The binder covers a mostly helical surface on a DUF659 domain-containing protein from asterids, where small greasy side chains lie among polar and charged ones. The binder is a nanobody, numbered sequentially along its chain, as is the target. Every structure here is computed, and every change in binding is a model's prediction about the interface rather than a measurement.

Target sequence: MFWTPCAAHCVNLMLQDLGDKLPKIKSALREGKAMVVHIYNHGRILSLMRKLTSGRELHRSCVTRFATAFYTLKSIWENRCHLQVLFVFEKWTKSEFAQKADGKKIARIVARQGFWDNVYFTCQVLAPLVDVIKLVDT

Starting nanobody: EVQLVESGGGLVQAGESLRLSCAASGSISSTDPMGWYRQPPGKQREGVAAILLGDYLVYAESVKGRFAISKANAKNTVYLQMNSLRPEDTAVYYCKVWGGDGDYWGQGTQVTVSS

Predicted complex (target, then binder):
Amino acid sequence: MFWTPCAAHCVNLMLQDLGDKLPKIKSALREGKAMVVHIYNHGRILSLMRKLTSGRELHRSCVTRFATAFYTLKSIWENRCHLQVLFVFEKWTKSEFAQKADGKKIARIVARQGFWDNVYFTCQVLAPLVDVIKLVDT
Amino acid sequence: EVQLVESGGGLVQAGESLRLSCAASGSISSTDPMGWYRQPPGKQREGVAAILLGDYLVYAESVKGRFAISKANAKNTVYLQMNSLRPEDTAVYYCKVWGGDGDYWGQGTQVTVSS
């Protein structure tokens, strides 16, 4: 198989275009990032998440921009049950963040079927393209 | 614009069972998460059980094995089967829906468990 730097660049441009033009993908990336940022910037919420996931982390860093997005959303999807529980019961509702607008926004994102549908759809679309990137990086 | 009506509360003896119902009407999706909270006398409202997205069931530790939550999607109704009731289960039980446009609560139904 012949591979050039131009081909890796083309795949990354395709991933960026998908994120810009497909509303489902754009929404999943935006809302997924907002959720990860909120959790990781608030130590009490992060500690609760870590208890619920038995120490599993959400993916925050990666080798490329759009591979980062895929692995972030994949980690969100893999932890979807525990992330839903995080915003439901008394530890969340008693936290100071449940009273704030940012916290309410994240809790509503997690409670929406549309968000999870968009995350799943985005993971399905991006997975083959990320697999291509892995092949060319070897 | 969602209305929630709880029913099935009452006075029972310890060890008996009750079944609560919560019927939702208005702008609700059959996939919207629904659940039960309770407020014991003189205490803060606490979560009891919920059906989350993907039909994922969650229970408070104090009710696991005794309570069962279920849902009739065609009726937008959630049920709470409460078995082996104890005096500490005495509370006002509230239904909650996490709707697309916001959270909605019922007015509550009283459950009293005498020893």

At the outset, the nanobody's CDR2 loop lies along the target helix bearing Cys81, Gln84 and Val85, and reaches across to the stretch from Ala111 to Trp116. Trp98 in the binder's CDR3 rests on target Val88 and Ala111, while framework Tyr37 hydrogen-bonds to the backbone of Val88. Each design makes one substitution in the parent sequence, meaning the best found so far.

## Design 1: position 59

Tyrosine 59 to phenylalanine removes a hydroxyl from a CDR2 residue that only grazes target Phe89. Swapped into the parent sequence, it boosts predicted binding and is carried forward. Phe59 has no lasting contact with the target, so the benefit may be indirect.

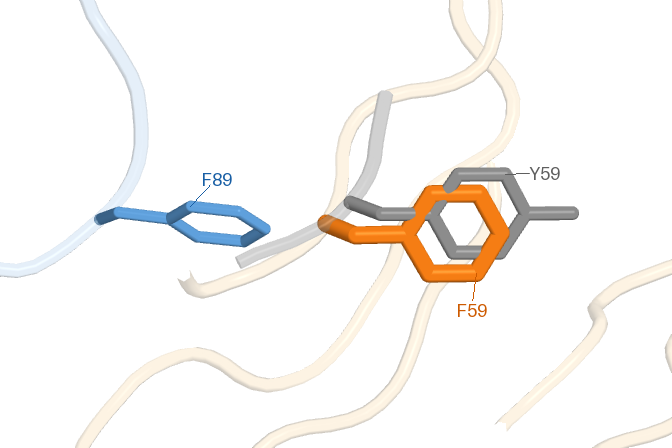
Tyrosine 59 to phenylalanine near target Phe89, with the old side chain in gray, the new one in orange and target residues in blue. Each close-up shows one of several predicted models, with close polar atoms joined by dashes; the text follows the consensus of the predictions, so the two can differ.

## Design 2: position 56

Tyrosine 56 to phenylalanine makes the same change to a CDR2 ring lying against target Cys81 and Val85. When it is introduced, the modelled complex is much weaker, and the binder has no reliable placement. The hydroxyl seems to matter, although the parent's contacts do not show why.

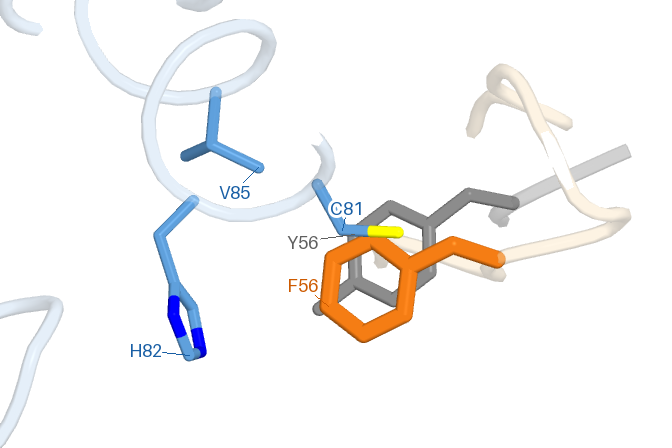
Tyrosine 56 to phenylalanine, with target Cys81, His82 and Val85.

## Design 3: position 102

Glycine 102 to aspartate adds a negative charge in CDR3, where the binder brushes target Arg108. With it, the binder is predicted to hold the target about as firmly, and the parent stays. Asp102 also just skims the arginine, apparently too loosely to profit from the opposite charge.

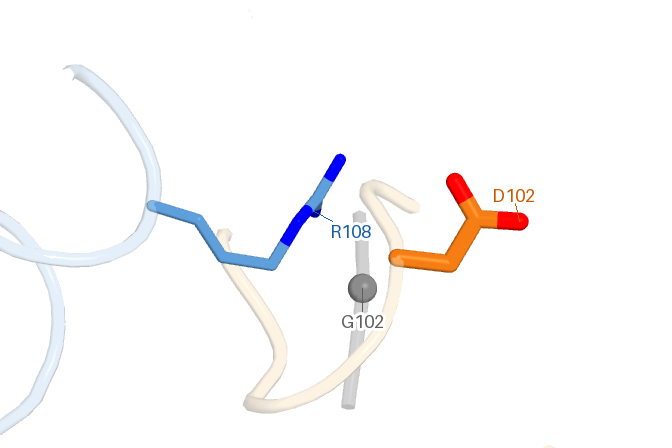
Glycine 102 to aspartate beside target Arg108.

## Design 4: position 52

Leucine 52 to phenylalanine enlarges a CDR2 side chain that sits against target Gln84 and Val85. Think of it as a major downgrade to predicted binding. No convincing bound arrangement emerges, perhaps because a rigid ring cannot fit where leucine meets the helix.

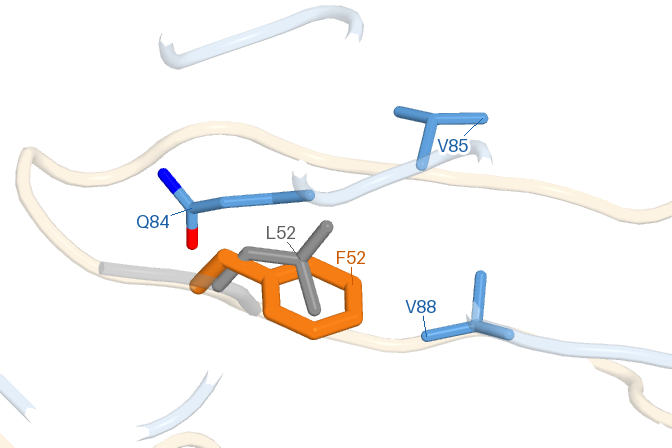
Leucine 52 to phenylalanine, laid onto the parent's pose, with target Gln84, Val85 and Val88.

## Design 5: position 52

Leucine 52 to tyrosine offers the same target residues, Gln84 and Val85, a ring with a polar tip. Placed in the parent sequence, it severely impairs predicted binding. The docking is again uncertain, suggesting that a hydroxyl cannot make up for the ring's bulk.

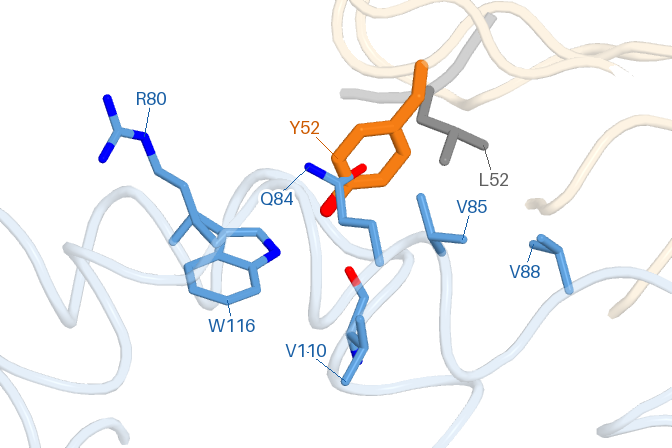
Leucine 52 to tyrosine, laid onto the parent's pose, with target residues including Gln84, Val85 and Val88.

## Design 6: position 56

Tyrosine 56 to tryptophan broadens the ring that covers target Cys81 and Val85. Once it is introduced, the computed complex is far weaker, with no trustworthy orientation. Since phenylalanine also fares badly, this spot probably needs tyrosine's particular shape and hydroxyl, beyond simply being aromatic.

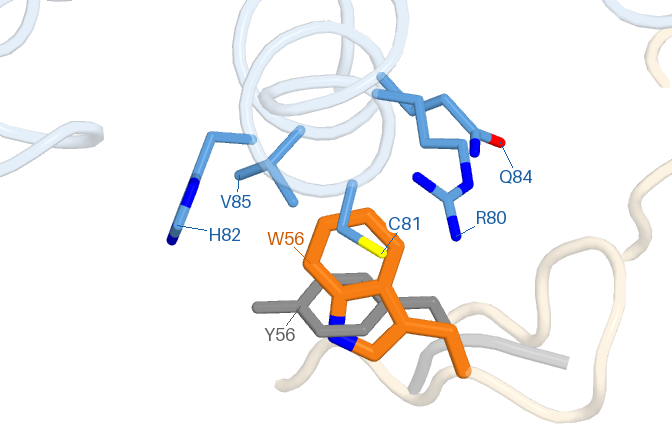
Tyrosine 56 to tryptophan, laid onto the parent's pose, with target Arg80, Cys81, His82, Gln84 and Val85.

## Design 7: position 53

Leucine 53 to threonine puts a shorter, polar residue in CDR2. The leucine nestles against target Gln84, Ala111, Arg112 and Gln113, and its backbone hydrogen-bonds to Gln84. With threonine, the binder is expected to hold the target less firmly, and its position becomes unclear. A hydroxyl may be unwelcome where nonpolar carbon meets these residues.

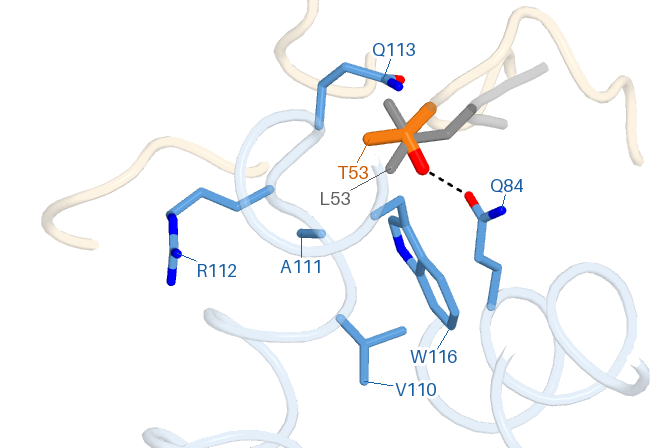
Leucine 53 to threonine, with target Gln84, Val110 to Gln113 and Trp116.

## Design 8: position 59

Phenylalanine 59 to histidine gives a more polar ring to a residue with no regular target contact. Count it as a downgrade to predicted binding. His59 also stays clear of the target, but binder Ala50 loses its contact with target Phe89, while binder Tyr37 regains its hydrogen bond to the Val88 backbone. A nonpolar ring at 59 may help seat its neighbours.

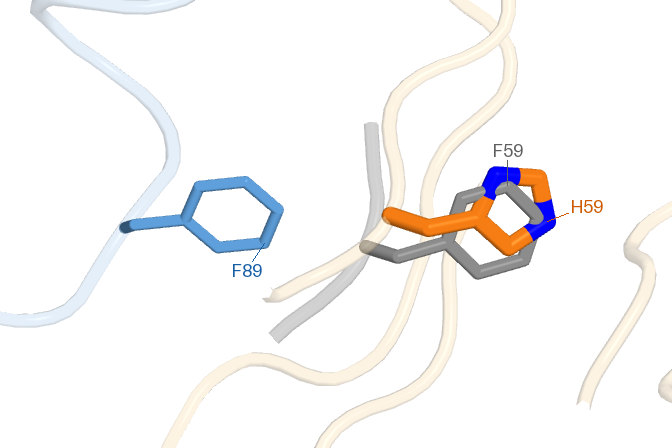
Phenylalanine 59 to histidine near target Phe89.

## Design 9: position 50

Alanine 50 to tryptophan replaces a CDR2 methyl group that presses on target Phe89. Swapped into the parent, it sharply reduces predicted binding. The model cannot place the binder with confidence, probably because Phe89 already occupies the room a tryptophan would need.

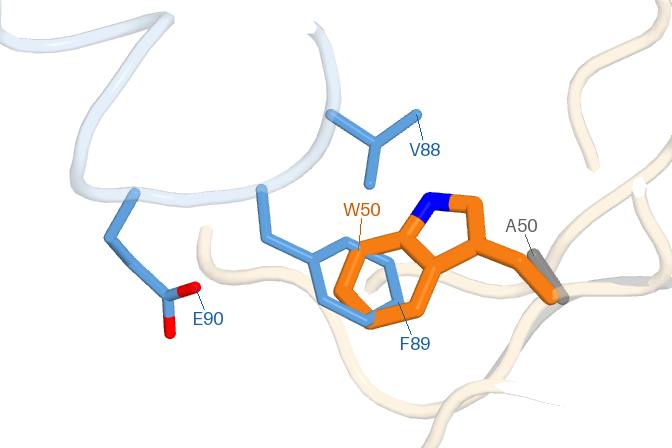
Alanine 50 to tryptophan, laid onto the parent's pose, with target Val88, Phe89 and Glu90.

## Design 10: position 33

Proline 33 to threonine changes a CDR1 residue in glancing contact with target Ala111. When it is introduced, the modelled complex is much weaker and has no well-defined geometry. So light a contact hardly explains the loss, but proline restricts the backbone and may keep the loop in shape.

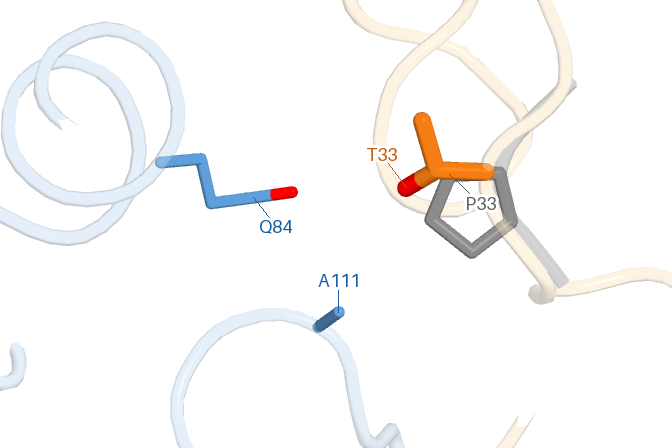
Proline 33 to threonine, laid onto the parent's pose, with target Gln84 and Ala111.

## Design 11: position 58

Valine 58 to leucine adds one carbon to a CDR2 side chain touching target Val85 and Phe89. With it, the predicted grip on the target is far looser, and no dependable docking is found. Both residues are greasy, so the likely issue is the loss of valine's short, branched shape.

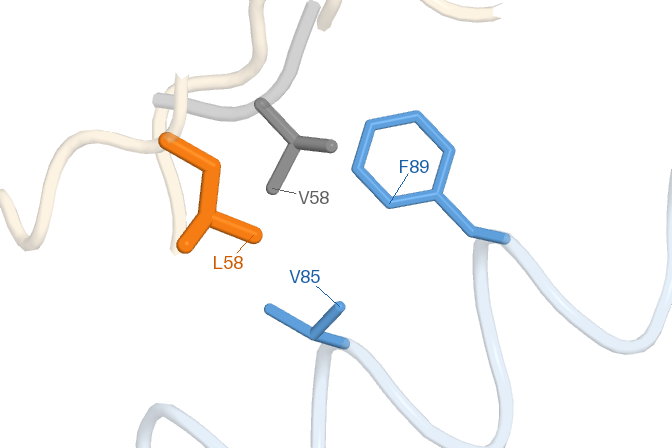
Valine 58 to leucine, with target Val85 and Phe89.

## Design 12: position 52

Leucine 52 to glutamine puts a flexible, polar side chain in place of the one against target Gln84 and Val85. Think of this as a step down in predicted binding. The binder adopts a different pose, with Gln52 just reaching target His82. Alongside the aromatic variants, this suggests that the site needs both modest size and nonpolar character.

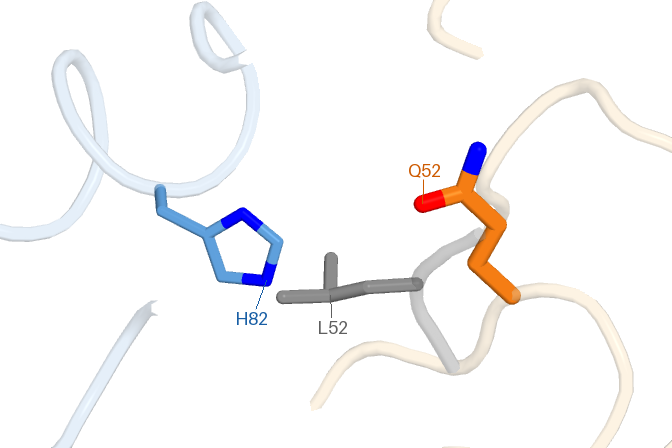
Leucine 52 to glutamine near target His82, with the old binder laid onto the new pose.

## Design 13: position 102

Glycine 102 to lysine brings a positive charge to the binder's faint contact with target Arg108. Swapped into the parent sequence, it leaves predicted binding essentially unchanged, and glycine is retained. Lys102 only brushes the arginine. As neither charge makes a difference, this position probably lies on the fringe of the interface.

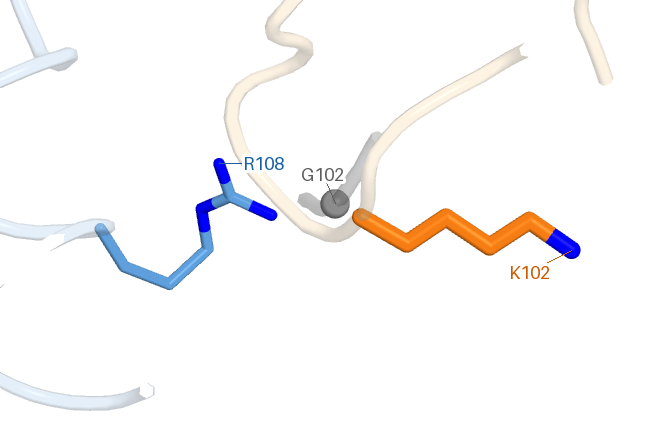
Glycine 102 to lysine beside target Arg108.

## Design 14: position 54

Glycine 54 to phenylalanine adds a ring at a CDR2 position with no consistent target contact. When it is introduced, the modelled complex is much tighter, and this design becomes the parent sequence.

Phe54 settles against target Trp77, Arg80 and Trp116. Tryptophan rings and the long arginine side chain are good partners for an aromatic group, and covering them probably accounts for the gain. Binder Leu52 and Val58 both lose contact with target Val85, a price the new packing seems to outweigh.

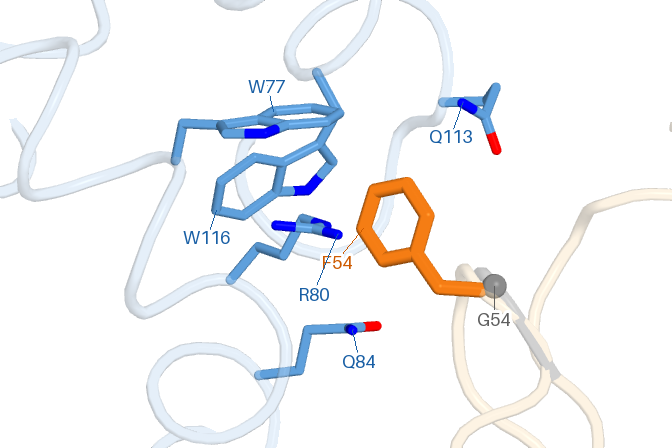
Glycine 54 to phenylalanine, with target Trp77, Arg80, Gln84, Gln113 and Trp116.

## Design 15: position 58

Valine 58 to methionine lengthens a side chain that now rests only on target Phe89. With it, the binder is predicted to hold the target far less firmly. Yet Met58 reaches both Val85 and Phe89, and binder Glu46 no longer sits close to the like charge of target Glu90. These changes look helpful and do not explain the result, though the leucine variant also points to a preference for compact valine.

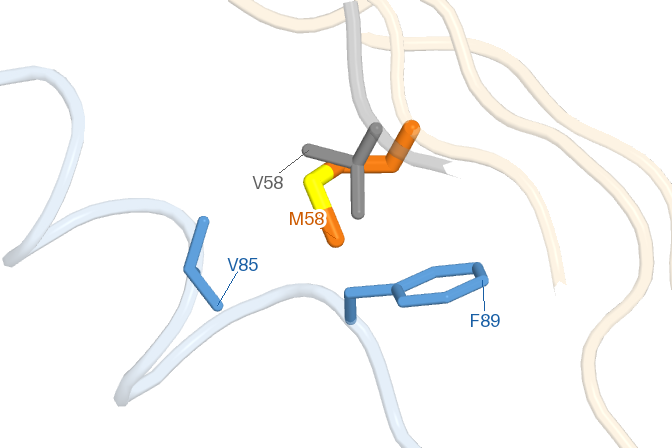
Valine 58 to methionine, with target Val85 and Phe89.

## Design 16: position 52

Leucine 52 to phenylalanine returns, this time in the parent carrying Phe54, where the leucine touches only target Gln84. Consider it a steep downgrade to predicted binding. The binder again lacks a credible placement, so losing the Val85 contact has apparently not made room for a ring.

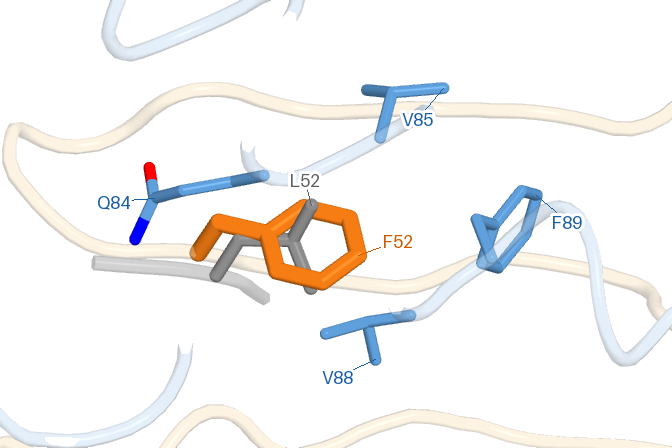
Leucine 52 to phenylalanine, with target Gln84, Val85, Val88 and Phe89.

## Design 17: position 53

Leucine 53 to phenylalanine enlarges a residue now touching target Gln84, Ala111, Arg112, Gln113 and Trp116. Put into the parent sequence, it does not appreciably alter predicted binding and is not adopted. Phe53 keeps all those contacts and the backbone hydrogen bond to Gln84. Binder Thr31 gains a hydrogen bond to target Gln113, and binder Leu52 and Phe54 pick up target Val85 and Gln84, respectively. Evidently, extra contacts need not add up to a better design.

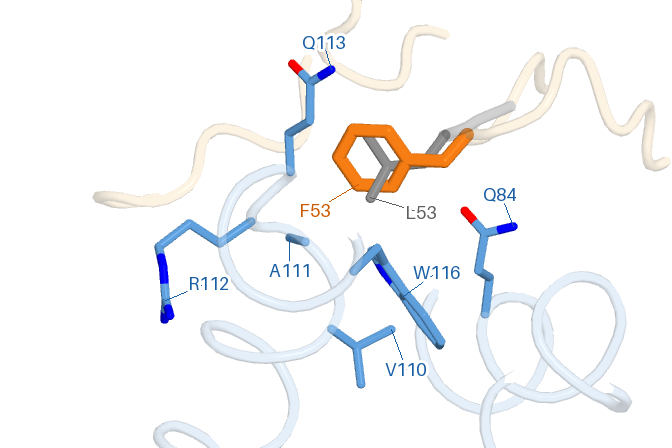
Leucine 53 to phenylalanine, with target Gln84, Val110 to Gln113 and Trp116.

## Design 18: position 53

Leucine 53 to valine shortens the side chain lying between target Gln84 and the Ala111 to Trp116 stretch. When it is introduced, the computed complex is about as tight, and leucine stays. Val53 loses target Arg112 but keeps the other contacts, including the backbone hydrogen bond. Binder Pro33 now leans on target Ala111, and binder Glu46 is no longer near target Glu90.

Valine is almost the same shape as threonine, which suggests that polarity matters more than size here, although the two were tried in different parents.

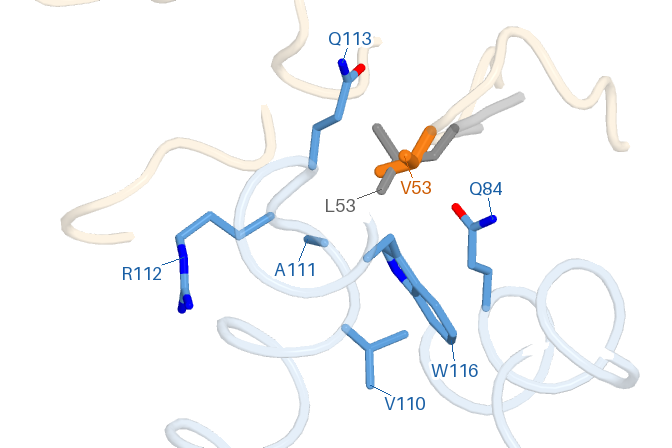
Leucine 53 to valine, with target Gln84, Val110 to Gln113 and Trp116.

## What this target wants

The best design is design 14, which carries tyrosine 59 to phenylalanine and glycine 54 to phenylalanine. Its predicted binding is far better than the starting nanobody's, with moderate confidence in the modelled interface.

Final nanobody: EVQLVESGGGLVQAGESLRLSCAASGSISSTDPMGWYRQPPGKQREGVAAILLFDYLVFAESVKGRFAISKANAKNTVYLQMNSLRPEDTAVYYCKVWGGDGDYWGQGTQVTVSS

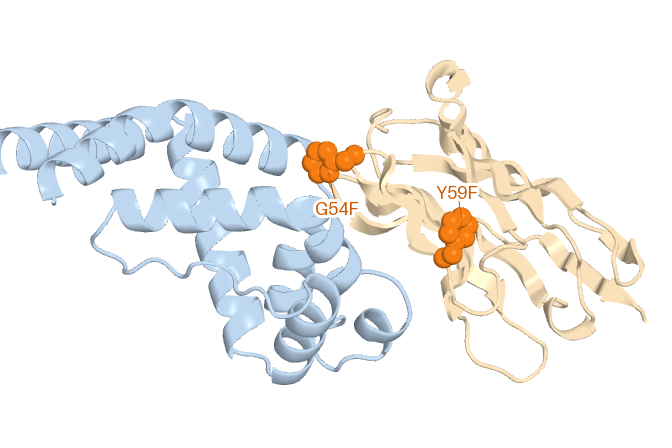
The final complex, with the target in pale blue, the binder in pale orange and the substituted side chains, Phe54 and Phe59, as orange spheres.

The predictions favor an interface carried mainly by CDR2, with an aromatic ring at binder position 54 covering target Trp77, Arg80 and Trp116. Position 53 accepts nonpolar side chains of several sizes, with its backbone bonded to target Gln84. Its neighbours are choosier: the model prefers Leu52 against target Gln84, Tyr56 against Cys81 and Val85, and small Ala50 and Val58 against Phe89. Away from the main contacts, it favors Phe59 and Pro33.

Further support comes from binder Trp98 on target Val88, and from framework hydrogen bonds linking Tyr37 to the backbone of target Phe89 and the Gly47 backbone to target Glu90. None of these binder residues was varied, nor was Glu46, which remains near the like charge of Glu90.

The changes to avoid, according to these predictions, are added bulk at binder positions 50, 52 and 58, polar side chains at 52, 53 and 59, and the loss of Tyr56 or Pro33. Charge at 102 appears to buy nothing. The favored approach is to preserve the close fits and add a nonpolar ring where the target has uncovered aromatic surface.